Side-chain changes in a minibinder against a DUF6457 domain-containing protein

The target was a DUF6457 domain-containing protein from Actinomycetota, or possibly one domain of it: MNATEWVRRFATEVGAQPPTDEELDQILKLAAIAAHGSERTAAPVACWIGGQTGRSPESLREIAKDINPGAED

The starting design was an 81-residue minibinder with three helices: MSEKDRTRALFGLGLIAIFEEAKEEWRSGSGGTRQEYLAELEAIMAALEAMAEEVDDEKLAEAFRKLYSAVRSFYEEVKNS

In silico complex, binder last:
């Protein structure tokens, strides 16, 4: 089962609106910036911190880019 | 569900993607060391445990606990290999 399919089923299970493709893309790019600018463990920590903020995935990705320009991808 | 809980749900989906990628990399032998995977899985578990405690929505809390159990199972597989 690929991540997109898993994510859709998870959202249904919890009764949440699934992410838009854009939201998911921004989350994955944030995780990539964290991992590439540091160690792979930074990606899950960035997700946890992101969840605490109430900020959009896009806003957090922009902050991550300021910390590590060029670590995206 | 509150806006903050929705944001937590979104980043929970990020944790799922990270976990599935780590599983695929481990099983294919294409990536990092065993210790790197163990550390990543520990970070995922810590994040899930914290988020399950932080959310107000009970269904979301239970979903995070289920994810924690799945990640822990895989962590034990990697640890014992």
């Amino acid at each position: 089962m690929n991540a997109t399919e898993w994510v859709r089923r998870f959202a249904t299970e919890v009764g949440a609106q699934p992410p838009t493709d854009e939201e998911l893309d921004q989350i994955l790019k944030l995780a990539a910036i964290a991992a590439h600018g540091s160690e792979r463990t930074a990606a899950p920590v960035a997700c946890w911190i992101g969840g605490q903020t109430g900020r959009s995935p896009e806003s957090l990705r922009e902050i991550a880019k300021d910390i590590n320009p060029g670590a995206e991808d | 569900m509150s806006e903050k809980d929705r944001t937590r749900a979104l980043f929970g989906l990020g944790l799922i993607a990270i976990f599935e990628e780590a599983k695929e990399e481990w099983r294919s032998g294409s990536g990092g060391t065993r210790q790197e995977y163990l550390a990543e899985l520990e970070a995922i578990m810590a994040a899930l445990e914290a988020m399950a405690e932080e959310v107000d929505d009970e269904k979301l809390a239970e979903a995070f606990r289920k994810l924690y159990s799945a990640v822990r199972s895989f962590y034990e597989e990697v640890k014992n290999s």

The target site was mostly helical. It offered aromatic side chains (Trp6, Phe10, Trp48), other nonpolar residues (Val7, Pro19, Ile27, Pro44), charges (Glu23, Arg40) and glycines (Gly50, Gly51), whose lack of a side chain leaves the backbone accessible. All structures and binding outcomes here are predictions, with no experimental measurements behind them.

Each variant was made by changing the running best binder, initially the starting design, and was then compared with it.

The first variant combined p.Glu25Phe in helix 1 with p.Ala50Ile in helix 2. The starting design could not be placed reliably on the target, so the old contacts were unknown. In silico, affinity declined relative to the running best. The variant could not be placed either, leaving no structural explanation, and both changes were dropped.

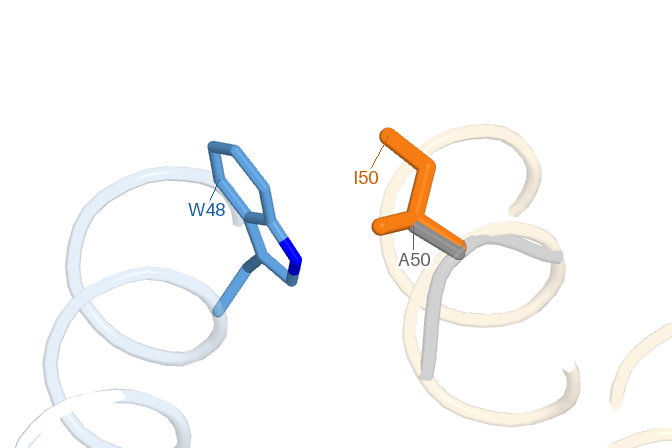
The p.Ala50Ile change, with the old side chain in gray, the new one in orange and target Trp48 in blue. These views use one predicted model apiece and draw its polar contacts as dashes; some don't hold up in repeat predictions, and the text doesn't count them.

Next came p.Leu10Ile in helix 1 and p.Ala39Tyr in helix 2, again at positions without known partners. With these in place, predicted binding fell. The binding mode remained uncertain, so neither isoleucine's branching nor tyrosine's bulk could be blamed, and the starting design stayed.

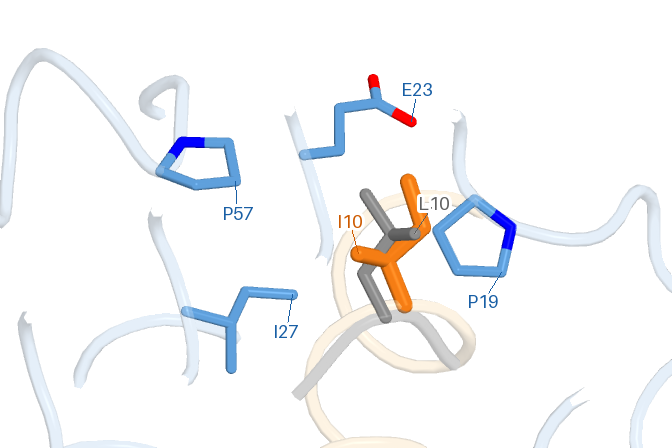
The p.Leu10Ile change with target Pro19, Glu23, Ile27 and Pro57.

The changes p.Leu13Phe in helix 1 and p.Ala47Val in helix 2 enlarged two nonpolar residues whose contacts were likewise unknown. When evaluated, this binder was predicted to bind more strongly, and it became the running best. It now had a defined position: Phe13 lay against target Val7, Phe10, Ala11, Pro18 and Pro19, while Val47 met target Pro44 and Trp48. Filling out two hydrophobic patches plausibly anchored the binder, though the share of each change was unknown.

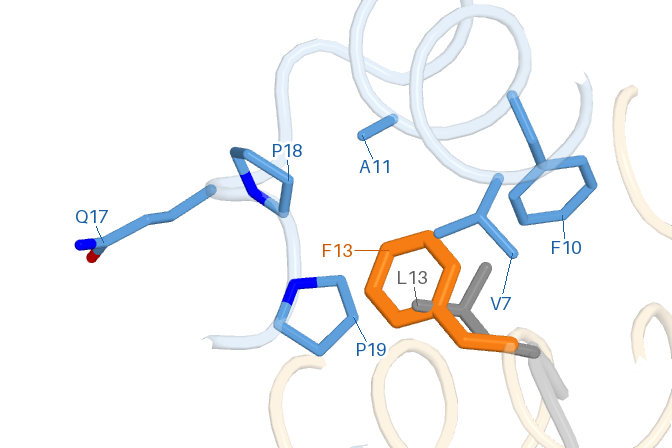
The p.Leu13Phe change with target Val7, Phe10, Ala11, Gln17, Pro18 and Pro19.

In helix 2, p.Met51Leu and p.Glu54Met altered two neighbors of target Trp48, which Met51 grazed and Glu54 hydrogen-bonded. In comparison to the running best, this binder showed a loss of predicted affinity and was set aside. It no longer had a reliable placement. Methionine cannot reproduce a carboxylate's hydrogen bonding, which may have mattered, but the leucine could also have been responsible.

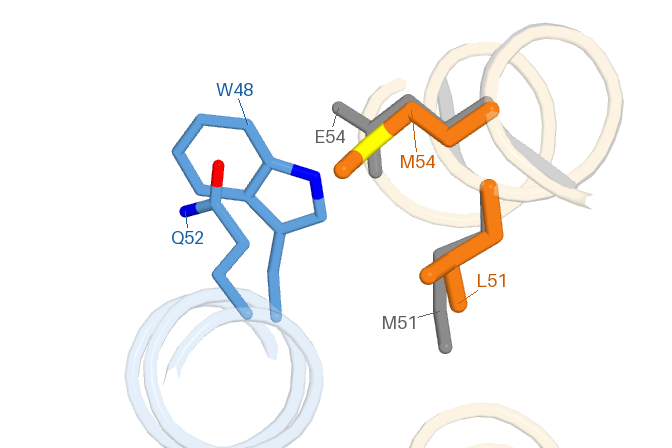
The p.Glu54Met and p.Met51Leu changes with target Trp48 and Gln52.

Another variant carried p.Thr7Tyr, p.Arg8His and p.Phe13Tyr, all in helix 1. Thr7 had touched target Gly51 and Gly54, Arg8 target Gly51, and Phe13 the patch around target Phe10. With these changes, affinity was expected to stay about where it was, and none was kept. Tyr7 hydrogen-bonded to the backbone of target Gly54 and reached target Arg55, while His8 stayed against target Gly51. Tyr13 retained the ring's packing and bonded to the backbone of target Gln17. The new hydrogen bonds may only have repaid the cost of taking polar groups out of water.

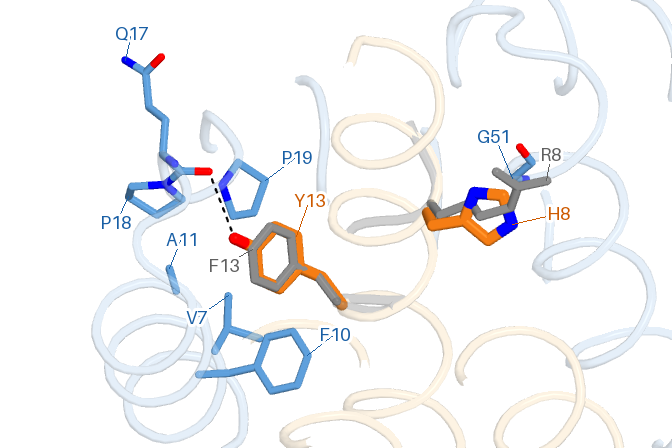
The p.Phe13Tyr and p.Arg8His changes with target Val7, Phe10, Ala11, Gln17, Pro18, Pro19 and Gly51.

The pair p.Phe13Leu and p.Ile18Ala shrank two helix 1 side chains, the ring beside target Phe10 and an isoleucine resting on target Ala31 and Ala43. For this variant, computed affinity declined, so the larger residues stayed. No dependable binding mode remained. Lost hydrophobic contact was a likely cause. Every design with Leu13 had lacked a clear placement, although Ala18 prevented a clean test of that position.

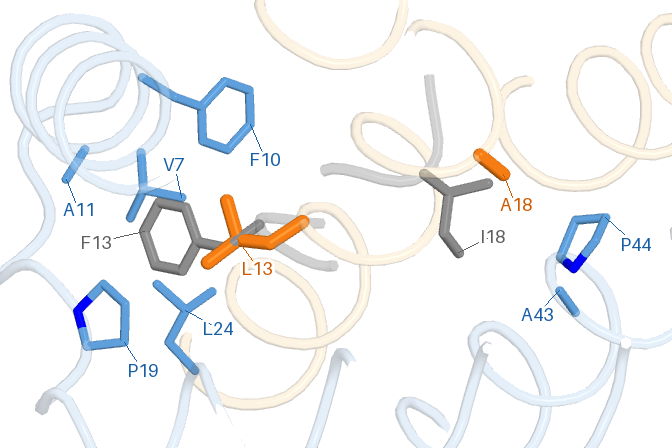
The p.Phe13Leu and p.Ile18Ala changes with target Val7, Phe10, Ala11, Pro19, Leu24, Ala43 and Pro44.

Also in helix 1, p.Thr7Asn was paired with p.Glu20Leu. Thr7 lay against target Gly51 and Gly54, while Glu20 touched target Ala3 and Trp6 and hydrogen-bonded to the latter. In silico, affinity improved over the running best, and both changes were carried forward. Asn7 hydrogen-bonded to the backbone of target Gly50 and Gly51, and Leu20 kept the glutamate's packing partners without its hydrogen bond. A short amide suits exposed backbone, and leucine avoids placing a charge on a nonpolar surface, so either could have helped.

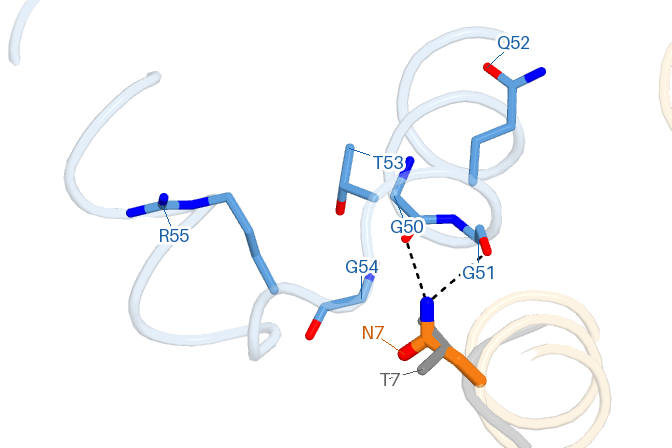
The p.Thr7Asn change with the target stretch from Gly50 to Arg55.

The single change p.Phe11Trp enlarged a helix 1 ring that sat among target Ile27, Cys47, Gly50, Gly51, Pro57 and Leu60. With tryptophan in place, predicted binding stayed roughly level, and Phe11 was retained. Trp11 kept those partners, reached target Leu30 and hydrogen-bonded to the backbone of target Gly50. However, binder Ala50 lost touch with target Trp48, and binder Lys59 with target Val14, so gains and losses may have cancelled.

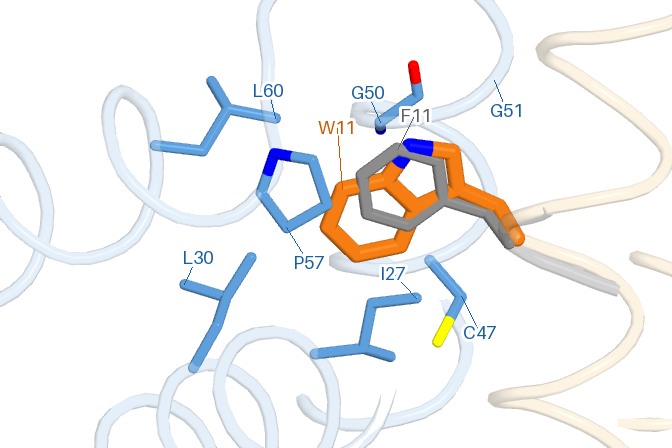
The p.Phe11Trp change with target Ile27, Leu30, Cys47, Gly50, Gly51, Pro57 and Leu60.

In the same pocket, p.Phe11Trp was then tried alongside p.Lys4Glu, which reversed the charge of a helix 1 residue that only brushed target Gly51. On evaluation, this binder was predicted to bind about as strongly as the running best, and it was not adopted. Glu4 found no lasting partner, and the contacts gained and lost with Trp11 recurred. The charge at position 4 seemed to matter little.

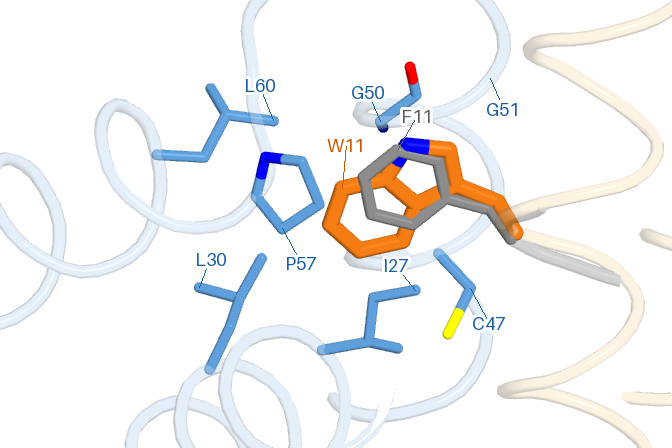
The p.Phe11Trp change in this pairing, among target residues including Ile27, Leu30, Cys47 and Gly50.

The change p.Leu15Val shortened a helix 1 side chain that touched target Pro44 and Cys47. Compared with the running best, this binder showed a gain in predicted affinity and replaced it. Val15 touched only target Cys47, but binder Ile18 now reached target Pro44 and binder Val47 reached target Val45. Binder Asn7 lost its bond to target Gly50, and binder Ala43 its contact with target Pro44. The valine alone earned the credit, perhaps because a smaller residue let its neighbors settle against the target helix.

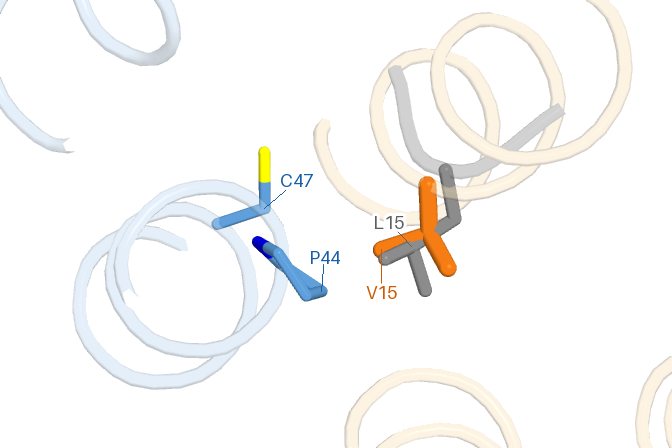
The p.Leu15Val change with target Pro44 and Cys47.

The next variant combined p.Met51Phe and p.Glu54Gln in helix 2 with p.Ala63Gly in helix 3. Met51 and Glu54 both rested on target Trp48, Glu54 hydrogen-bonded to target Trp48 and Gln52, and Ala63 touched target Phe10 and Val14. Given these changes, affinity was expected to increase, and all three were kept. Phe51 contacted target Trp48 and Gly51, Gln54 bonded only to target Gln52, and Gly63 scarcely reached the alanine's partners. Binder Ala43 regained target Pro44, while binder Val47 left target Val45. Aromatic packing against the tryptophan was a plausible reason, but no variant isolated it.

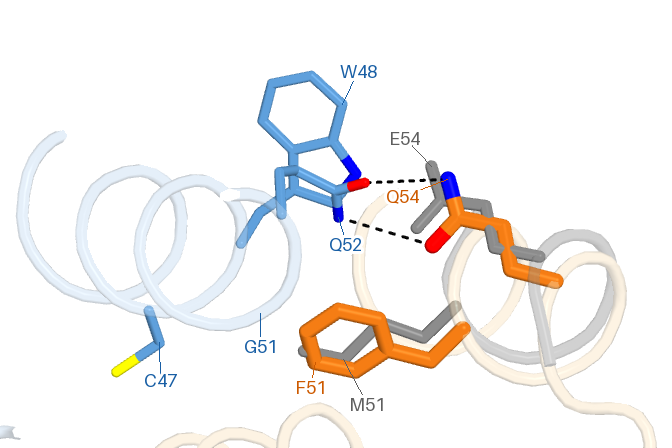
The p.Met51Phe and p.Glu54Gln changes with target Cys47, Trp48, Gly51 and Gln52.

Then p.Gly32Ala altered a loop residue with no persistent target contact, while p.Gln54Glu returned glutamate to the position bonded to target Gln52. For this variant, modelled affinity improved, making it the running best. Ala32 leaned on target Arg40, and Glu54 hydrogen-bonded to target Trp48. Binder Ala43 parted from target Pro44, and binder Phe51 from target Gly51. The gain could have come from the added methyl contact, a stiffer loop or the restored bond to the tryptophan.

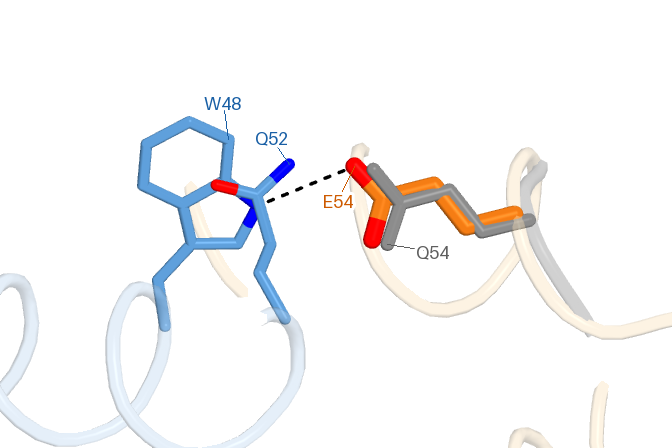
The p.Gln54Glu change with target Trp48 and Gln52.

In helix 1, p.Leu10His replaced a side chain lying among target Pro19, Glu23, Ile27 and Pro57. In silico, affinity declined sharply relative to the running best, and Leu10 stayed. His10 kept target Glu23 and Ile27 but lost both prolines, although binder Ala50 regained target Trp48. A flat, polar ring probably fitted this largely nonpolar spot poorly. Shape may matter as well as polarity, since the earlier isoleucine variant also fared worse, albeit with a second change present.

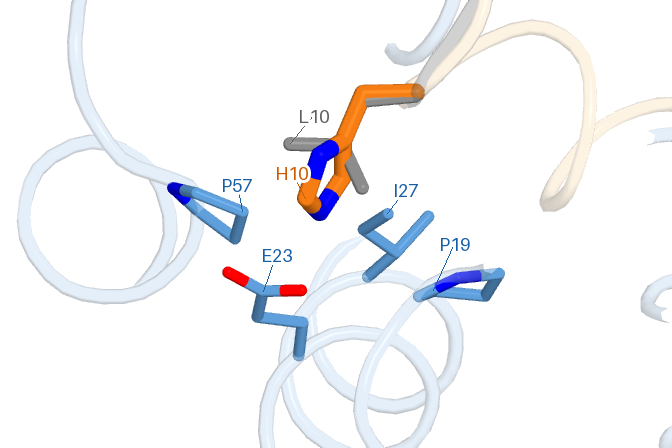
The p.Leu10His change with target Pro19, Glu23, Ile27 and Pro57.

Another variant joined p.Phe11Trp to p.Phe74Leu. Phe11 still occupied the pocket around target Ile27 and Cys47, while Phe74 in helix 3 had no consistent target partner. With both changes in place, computed binding stayed about level, and neither was kept. Trp11 again added target Leu30 and the bond to target Gly50, and Leu74 remained off the interface. Binder Phe51 gained contact with target Gly51, and binder Glu54 a hydrogen bond to target Gln52. Because extra contacts brought no gain here either, the earlier losses elsewhere were unlikely to be the whole explanation. Phenylalanine perhaps already filled the pocket adequately.

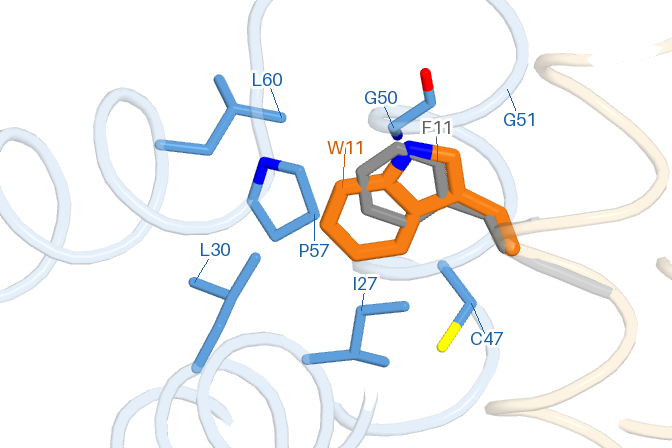
The p.Phe11Trp change among target residues including Leu30, Gly50, Pro57 and Leu60.

The helix 1 changes p.Ala17Ser and p.Glu25Lys affected an alanine touching target Leu28 and a glutamate forming a salt bridge with target Arg40. Once evaluated, this binder was predicted to bind about as well as the running best, which stayed. Ser17 still touched target Leu28, but Lys25 had no stable partner, and binder Tyr37 lost contact with target Arg40. The contacts did not explain the tie, though salt bridges exposed to water often contribute little.

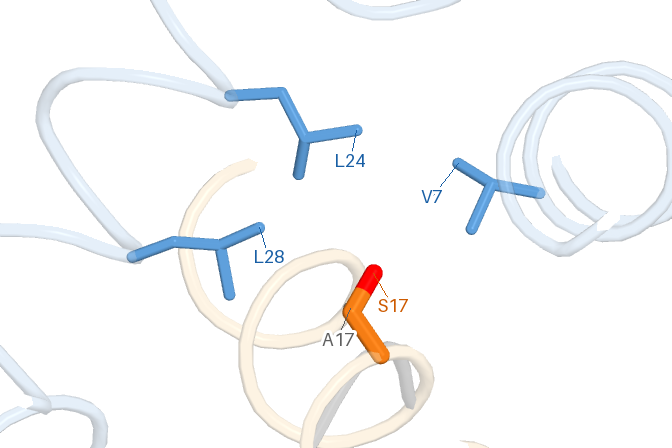
The p.Ala17Ser change with target Val7, Leu24 and Leu28.

In helix 2, p.Val47Met and p.Phe51Met replaced two residues resting on target Trp48, the valine also touching target Pro44. In comparison to the running best, this binder showed a large loss of predicted affinity and was discarded. Both methionines kept those partners, Met47 added target Val45, and binder Phe64 reached target Phe10, so the contacts alone did not account for the loss. Flexible chains may have cost more to order and fitted less snugly. Since earlier running bests had carried Met51, suspicion fell on Met47 or the combination, but the two were not separated.

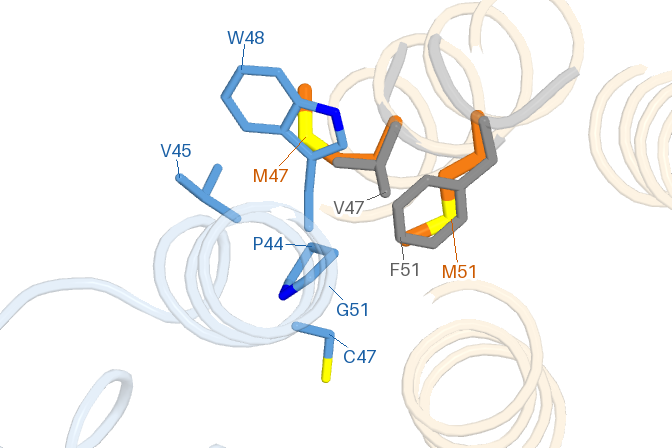
The p.Val47Met and p.Phe51Met changes with target Pro44, Val45, Cys47, Trp48 and Gly51.

The overall best design was the variant that introduced p.Gly32Ala and restored Glu54: MSEKDRNRALFGFGVIAIFLEAKEEWRSGSGATRQEYLAELEAIMAVLEAFAEEVDDEKLAEGFRKLYSAVRSFYEEVKNS

It differed from the start by p.Thr7Asn, p.Leu13Phe, p.Leu15Val, p.Glu20Leu, p.Gly32Ala, p.Ala47Val, p.Met51Phe and p.Ala63Gly. It was predicted to bind far better than the starting design, through a confidently modelled interface in which Asn7 again bonded to both target Gly50 and Gly51.

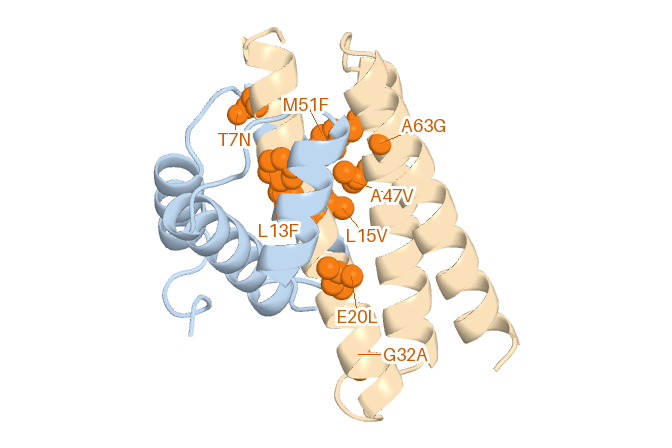
The whole final complex, with the target in pale blue, the binder in pale orange and the side chains that differ from the start as orange spheres.

Against this target, the predictions favored a closely fitted nonpolar face on binder helix 1. That meant leucine at position 10 between target Pro19 and Pro57, an aromatic ring at 11 beside target Ile27 and Cys47, and another at 13 against target Phe10. It also meant a compact valine at 15, the only improvement traced to a single change. Paired changes gave less direct support to isoleucine at 18, leucine at 20 beside target Trp6, and a short amide at 7 for the target's glycine backbone.

On helix 2, the predictions favored surrounding target Trp48 with valine at 47, phenylalanine at 51 and a hydrogen-bonding glutamate at 54. Binder Glu25, Ala32, Tyr37 and Glu40 gathered around target Arg40, although the Glu25 salt bridge appeared dispensable. The predictions argued most strongly against histidine at 10 and paired methionines at 47 and 51, and also against shrinking 13 and 18 together or combining Leu51 with Met54. Variants with larger, hydrogen-bonding rings at 11 or 13 made more contacts without improving predicted binding.